# Reading a Helical Surface: A Minibinder against a Carboxymuconolactone Decarboxylase

A helical protein surface that mixes greasy side chains with charged ones sets a binder two problems at once. The greasy part offers little beyond shape and the chance to exclude water, while each charge wants a partner of opposite sign and penalizes one of the same sign. The target here was a bacterial carboxymuconolactone decarboxylase, possibly one domain of a longer protein, and the binder was a 75-residue minibinder built from three helices. All structures and outcomes below are computed, not measured, and any predicted effect on binding may be mistaken.

Target sequence: MRAYEALGEATQQAGPLDAKTRALAKLGIAVGAWREGAVHSHTRRALDAGCSPDEIRHVVLLATTTLGFPSMMAALTWVEDVLQKK

Starting binder sequence: EEDLSERAERELRLFAILLRLMAERGVPEEELEAFFRMFLDFIEDRFDDEEAEAMKRRARRLLEKALRESRRRRQ

Co-folded model of the target and the binder:
């Protein structure tokens, strides 16, 4: 567990992406991995990093041509689970 | 307007959010219409005929609203 946490921290520090950009990128990865809980978690982290609801929705919309419309709609459901709770 | 299931109402709300987002960003009307057709296919695949027909009518009204707002912004 500690090695995995250390790797996570190192990858966050390894490049020039700012906190908002990293949070949105990780959300996109969670959507692609097709894990509802991960999408919930990374939506919350994106909000904490200062991303707007529409920036978060845009990440999901980008999946339309990559994952397909039905998969994009499902991911949007998961994102909205968080956004509507505020 | 017909009574729709909670699931059908949710899908329509999400579609409306997507249309608003795209229209605000200046997505061309052709692409909004293409997105609408993808949603119609999605509805057909997942809902029974009676509910799907009600959803399609409402989705068309949502599209028409988005197109009117898109045209207004260009003036």
């Amino acid at each position: 567990m500690r090695a995995y946490e250390a790797l996570g921290e190192a990858t966050q520090q390894a490049g020039p992406l700012d906190a908002k950009t990293r949070a949105l990128a990780k959300l996109g990865i969670a959507v692609g991995a097709w894990r509802e809980g991960a999408v919930h978690s990374h939506t919350r982290r994106a909000l904490d990093a200062g991303c707007s609801p529409d920036e978060i929705r845009h990440v999901v919309l980008l999946a339309t041509t990559t994952l397909g419309f039905p998969s994009m709609m499902a991911a949007l459901t998961w994102v909205e689970d968080v956004l509507q709770k505020k | 307007e017909e009574d729709l299931s909670e699931r059908a109402e949710r899908e329509l709300r999400l579609f409306a959010i997507l249309l608003r987002l795209m229209a605000e960003r200046g997505v061309p009307e052709e692409e909004l219409e293409a997105f609408f057709r993808m949603f119609l296919d999605f509805i057909e695949d997942r809902f029974d005929d009676e509910e799907a027909e009600a959803m399609k009518r409402r989705a068309r009204r949502l599209l028409e609203k988005a197109l009117r707002e898109s045209r207004r912004r260009r003036q």

The target site lies on helices. L61, F69, P70, M72, M73 and L76 supply its greasy surface, T64 and T77 add small polar groups, and D54, R57, E80 and D81 bring charge. The starting binder had no reliably modelled position on this surface, so its first contacts cannot be described. Each mutant below was compared with the running best, which changed only when a mutant scored above it.

## R10Q/F35T

The first mutant changed two binder residues: R10 on helix 1 lost its charge but stayed polar, and F35 on helix 2 went from a large aromatic to a small polar side chain. What either had touched was unknown.

The calculation disfavored the pair, and the starting design remained the running best. The mutant's placement was also unreliable, so the contacts could not explain the result.

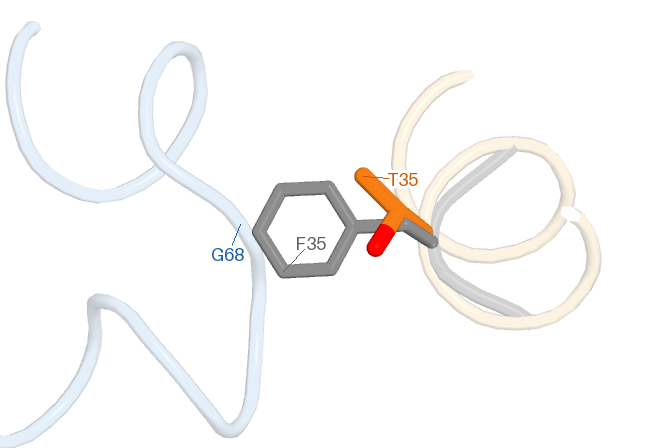
Close-up of F35T, with the old binder laid onto the new pose and target residue G68 drawn; the old side chain is gray, the new one orange and the target blue. The close-ups each come from a single predicted structure, whose polar contacts are dashed; the text counts only contacts that most of the models share.

## R25N/F42Y

On helix 1, R25 became a neutral asparagine. On helix 2, F42 became tyrosine, which keeps the aromatic ring and adds a hydroxyl. The old contacts were again unknown.

This mutant was predicted to bind better than the start and became the running best. The binder now had a modelled position, in which Y42 lay against target residues F69, P70 and M73 while N25 made no lasting contact. An aromatic ring suits such greasy neighbors, but the two replacements were not separated.

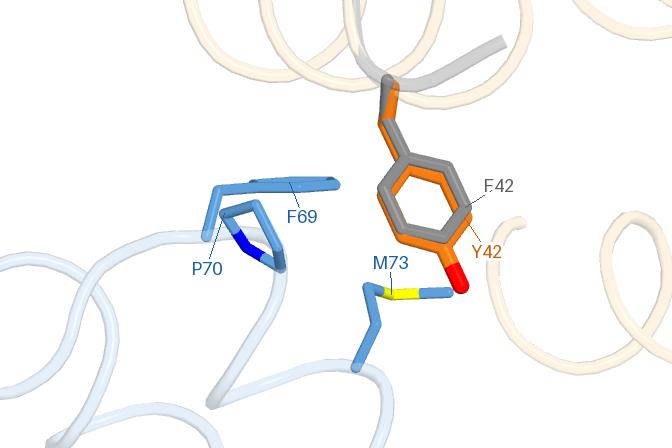
Close-up of F42Y with target residues F69, P70 and M73.

## R20Y/F35W/M38D

With a position to read, the old contacts became clear. Binder R20 formed a salt bridge with target D54, though it also sat near the like-charged R57. F35 covered L61, F69 and M72, and M38 covered T64 and F69. The replacements put tyrosine at 20, tryptophan at 35 and a negatively charged aspartate at 38.

The mutant scored far below the running best, which was kept. None of the three new side chains had a dependable placement. Losing a salt bridge and placing a charge where a greasy side chain had met F69 would both be expected to hurt, but their shares cannot be told apart.

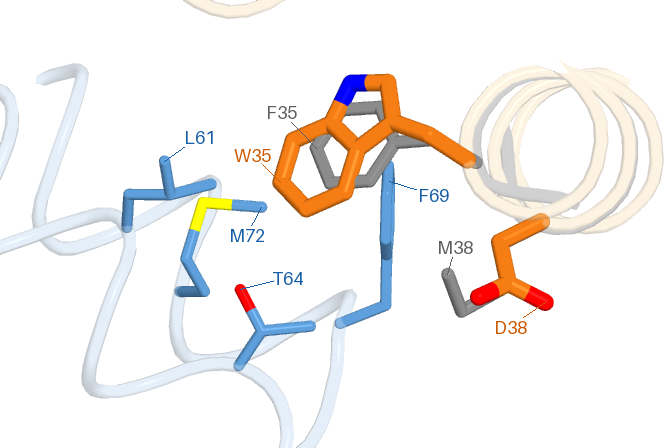
Close-up of F35W and M38D with target residues L61, T64, F69 and M72.

## R10F/L21S

Binder R10 hydrogen-bonded to the backbone of target T77 and formed a salt bridge with D81. L21, also on helix 1, rested against D54 and R57. Phenylalanine replaced the arginine, and small, polar serine replaced the leucine.

The predicted effect was strongly negative, and the running best stood. The modelled position was lost as well. Phenylalanine cannot pair with an acid and serine offers little greasy surface, so either change could have contributed.

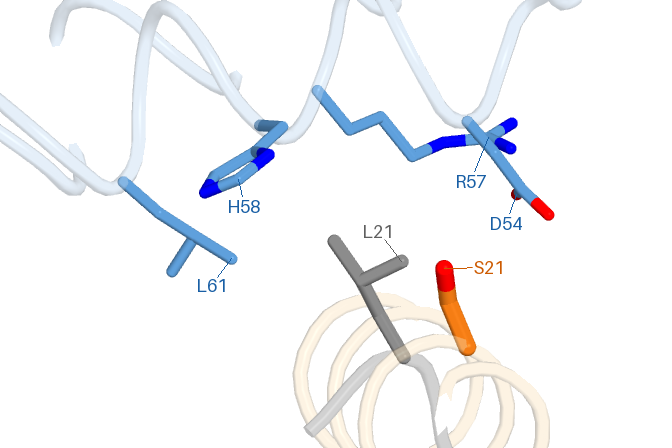
Close-up of L21S with target residues D54, R57, H58 and L61.

## M38L

This single replacement returned to position 38, where methionine touched T64 and F69. Leucine is also greasy, but branched and less flexible.

The calculation favored leucine, and the mutant became the running best. L38 still met F69 but no longer touched T64. A contact was lost rather than gained, so the contacts do not account for the improvement.

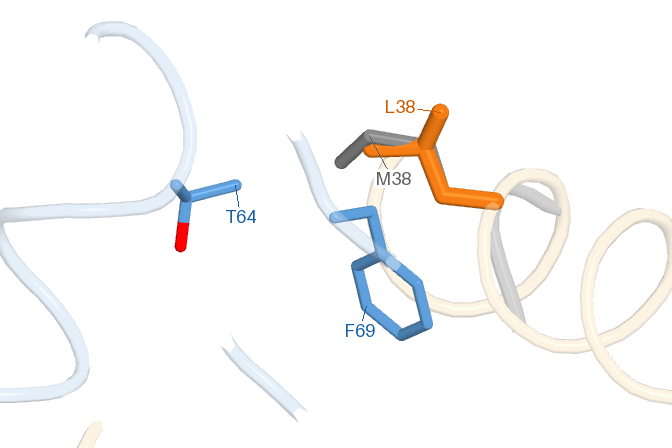
Close-up of M38L with target residues T64 and F69.

## I17A/L21Y

Both replacements were on helix 1. I17 lay against target R57, and L21 against D54 and R57. Alanine shortened the first side chain; tyrosine made the second larger, aromatic and partly polar.

The pair was predicted to bind much more weakly, so the running best did not change. Neither new residue could be placed with confidence. The smaller residue at 17 and the bulkier one at 21 may each have upset the fit, but the test cannot say which mattered.

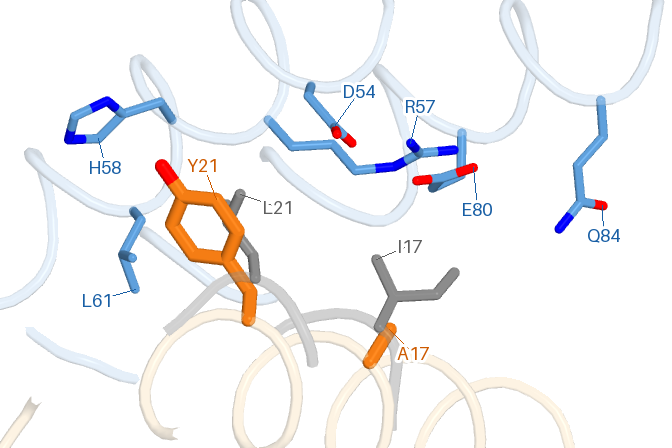
Close-up of L21Y and I17A with target residues D54, R57, H58, L61, E80 and Q84.

## L38F/F39L

Two neighbors on helix 2 nearly traded identities. L38 touched F69, while F39 touched F69 and M73. The mutant placed the aromatic ring at 38 and the leucine at 39, leaving the overall greasiness much the same.

It scored far below the running best and was set aside. The modelled contacts disappeared at both positions. Since greasy character was retained, the likelier issue is where the bulk sat, although the two changes were tested only together.

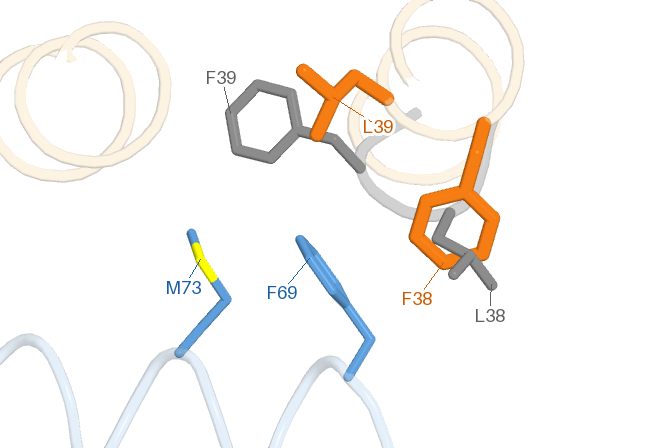
Close-up of F39L and L38F with target residues F69 and M73.

## E9R/L18A

On helix 1, E9 had no lasting target contact, and arginine reversed its charge. L18 lay against M72 and L76, and alanine removed most of its side chain.

The predicted effect was positive, and this mutant became the running best. R9 still made no lasting contact, and A18 only grazed L61 and L76. Elsewhere, L21 gained L61 and R46 gained P70, while M22 lost L61. The smaller residue at 18 may have let its neighbors settle differently, but E9R could also have helped.

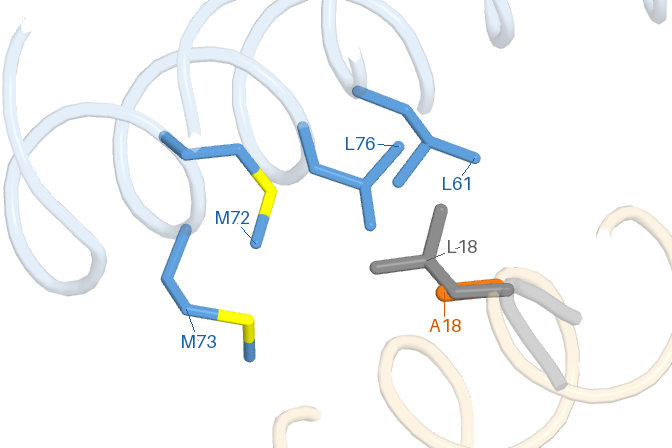
Close-up of L18A with target residues L61, M72, M73 and L76.

## L38V

Position 38 was tested alone once more. Leucine touched F69; valine is greasy too, but shorter.

Valine was disfavored by the calculation, and leucine stayed in the running best. V38 kept its contact with F69, but the nearby F35 lost L61 and T64. A slightly shorter side chain may therefore have disturbed the surrounding packing even though its own contact survived.

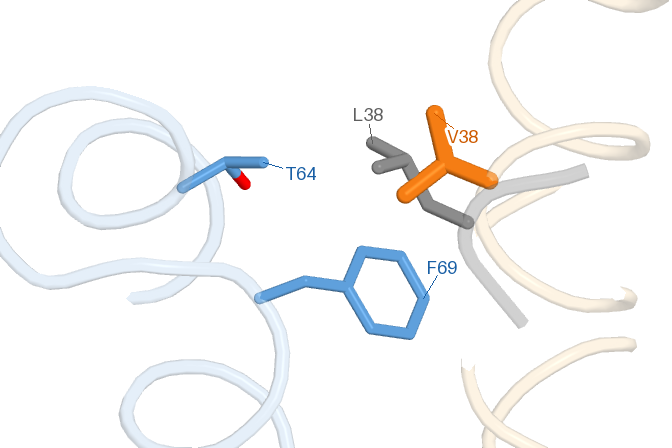
Close-up of L38V with target residues T64 and F69.

## D3N/A59G

These replacements lay away from the interface. D3, in the loop before helix 1, became neutral asparagine, and A59 on helix 3 became glycine. Neither old residue held a lasting target contact.

The mutant scored above the running best and replaced it. N3 and G59 also made no lasting contact, and F35 lost its contact with L61. Nothing at the interface explains the gain, which is surprising given that glycine usually favors helices less than alanine does.

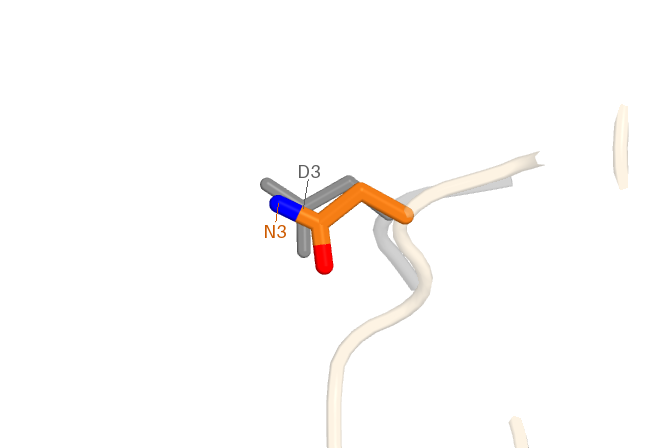
Close-up of D3N, where no target residue is close enough to be drawn.

## A18W/F39I

Alanine at 18 only grazed L61 and L76, and here it became tryptophan, the largest side chain. F39, which touched F69 and M73, became isoleucine, greasy but not aromatic.

The mutant was predicted to bind far worse, and the running best was retained. Yet W18 gained contacts with L61, F69 and M72 and a hydrogen bond to T64. F15 also gained F69 and M73. Against this, I39 kept only F69, L21 lost H58, and F35 lost T64 and F69. The large ring may have displaced useful neighbors, a reminder that more contacts at one residue need not mean a better interface.

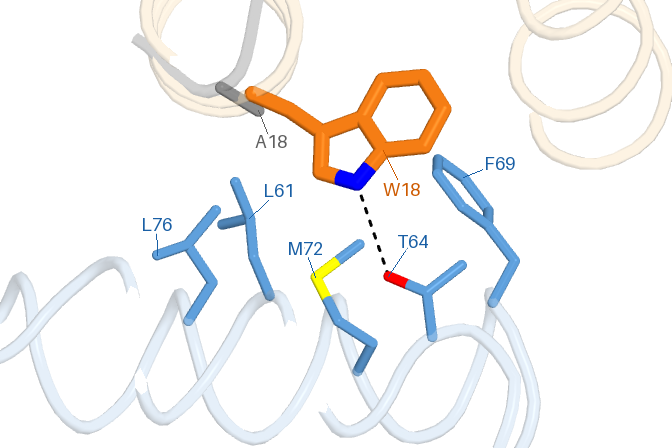
Close-up of A18W with target residues L61, T64, F69, M72 and L76.

## L4I/L40V

Both replacements exchanged one greasy residue for another. L4 sat in the first loop and L40 on helix 2, and neither had a lasting target contact.

The calculation found essentially no difference, so the running best stayed. I4 and V40 were likewise without lasting contacts, which fits the neutral result.

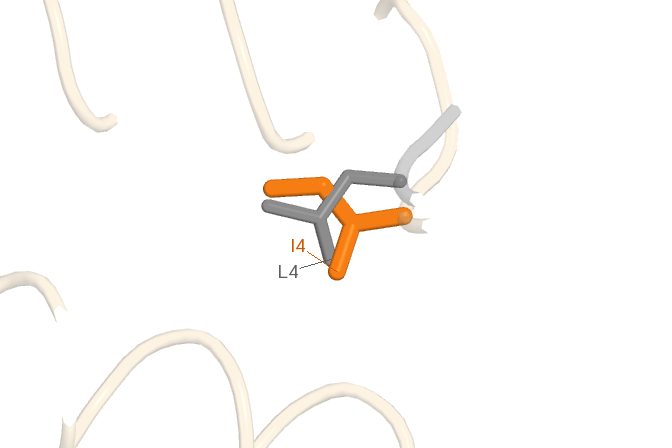
Close-up of L4I, where no target residue is close enough to be drawn.

## E11F

Binder E11, on helix 1, lightly touched target M73. Phenylalanine removed its negative charge and added a large aromatic ring.

This mutant was predicted to bind more weakly than the running best, which was kept. F11 did meet F69 and M73, but I17 lost E80, F39 lost F69 and Y42 lost M73. The added bulk probably gained its own contacts at the expense of others.

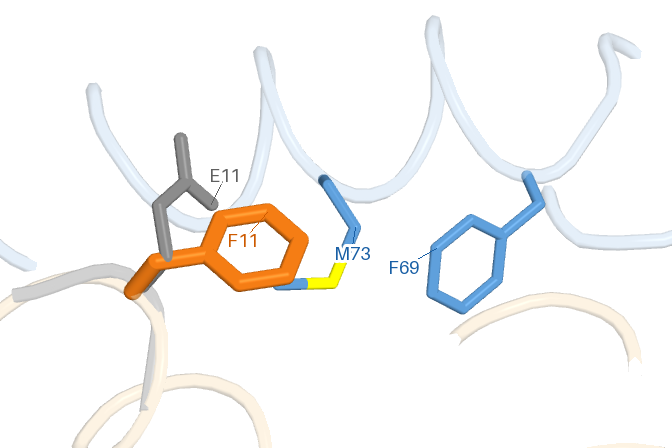
Close-up of E11F with target residues F69 and M73.

## R10I/E11Q

R10 still held its hydrogen bond to the T77 backbone and its salt bridge with D81, while E11 brushed M73. Isoleucine replaced the arginine, and neutral glutamine replaced the glutamate.

The pair scored below the running best and was not carried forward. I10 had no lasting contact, while Q11 lightly touched M73 and T77. Losing the positive charge opposite D81 is a likely cause, though E11Q was not tested separately.

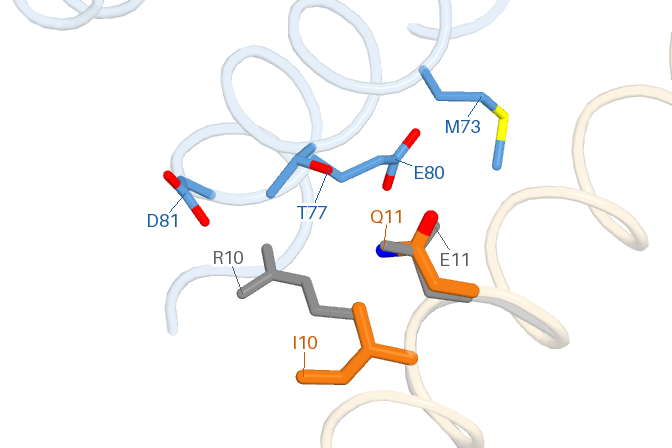
Close-up of R10I and E11Q with target residues M73, T77, E80 and D81.

## E1S/E11S/E29D

Three glutamates changed together. E1 in the first loop and E29 on helix 2 had no lasting target contact; E11 lightly touched M73. Serine replaced the first two in sequence, and the shorter acid aspartate replaced E29.

The calculation favored this mutant, which became the running best. S11 kept the light touch on M73, and the other two positions remained without lasting contacts. The contacts therefore do not explain the gain, nor can it be assigned to one replacement.

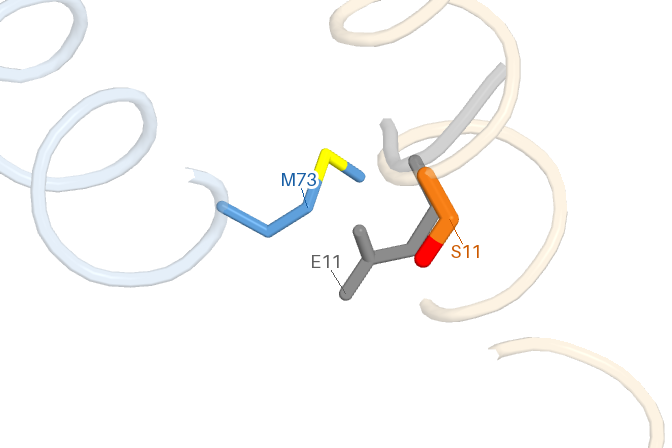
Close-up of E11S with target residue M73.

## E50K

E50, on helix 3, had no lasting target contact. Lysine reversed its charge.

The mutant scored about level with the running best, which was left unchanged. K50 made no lasting contact either, consistent with a position that has little direct role at the interface.

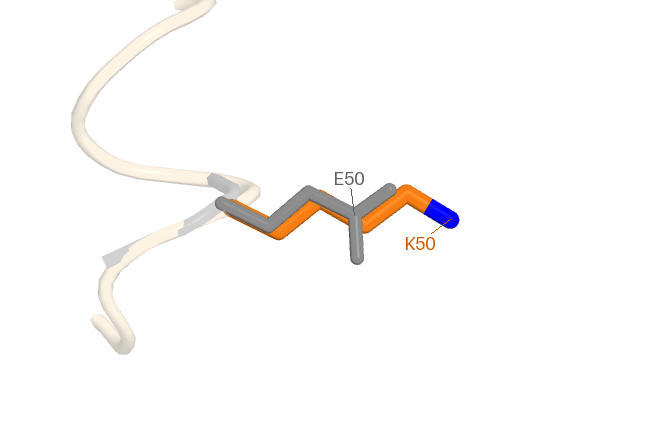
Close-up of E50K, where no target residue is close enough to be drawn.

## The overall best

The best design was the E1S/E11S/E29D mutant, which also carried R25N, F42Y, M38L, E9R, L18A, D3N and A59G. It scored far above the start, and its modelled interface was confident.

Final binder sequence: SENLSERARRSLRLFAIALRLMAENGVPDEELEAFFRLFLDYIEDRFDDEEAEAMKRRGRRLLEKALRESRRRRQ

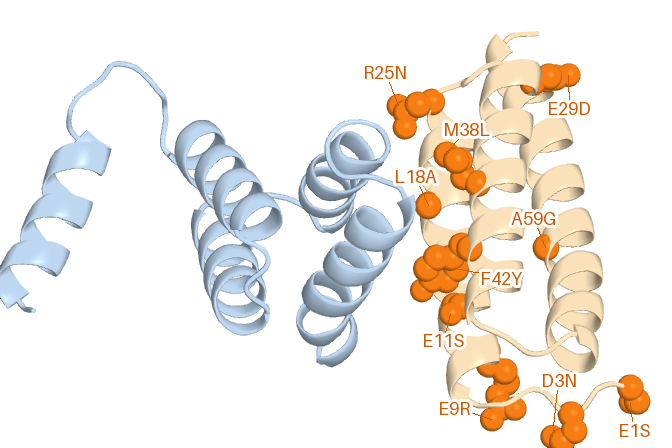
The whole final complex, with the target pale blue, the binder pale orange and side chains that differ from the start shown as orange spheres.

## What this target wants from a binder

The predictions favor a greasy helical face with charge at selected points. On binder helix 2, F35, L38, F39 and Y42 meet the surface around target F69, with L61, T64, P70, M72 and M73 nearby. Position 38 gives the clearest lesson: leucine was preferred over methionine and valine in single replacements. Aspartate and phenylalanine there also fared badly, but in combinations. Aromatic residues at 35, 39 and 42 are sensible to keep, with less certainty, because their replacements were never tested alone.

On helix 1, the predictions support keeping R10 for D81 and the T77 backbone, and R20 for D54. Every mutant that removed either arginine did worse, though always alongside another change. L21 fits among D54, R57, H58 and L61; serine and tyrosine there both appeared in much poorer mutants. I17 and L14 also contribute greasy contacts, but L14 was never varied, and I17 was changed only together with L21.

Small residues look suitable at 18 and 11. Phenylalanine at 11 was disfavored on its own, and tryptophan at 18 belonged to a much poorer pair, despite new contacts in both cases. The predictions thus advise against judging a bulky residue by its own contacts alone. They also advise against giving up the arginines' charge pairing or putting a negative charge at 38. E24 remains near the like-charged D54 and was never tested, so it is an open question rather than a proven fault.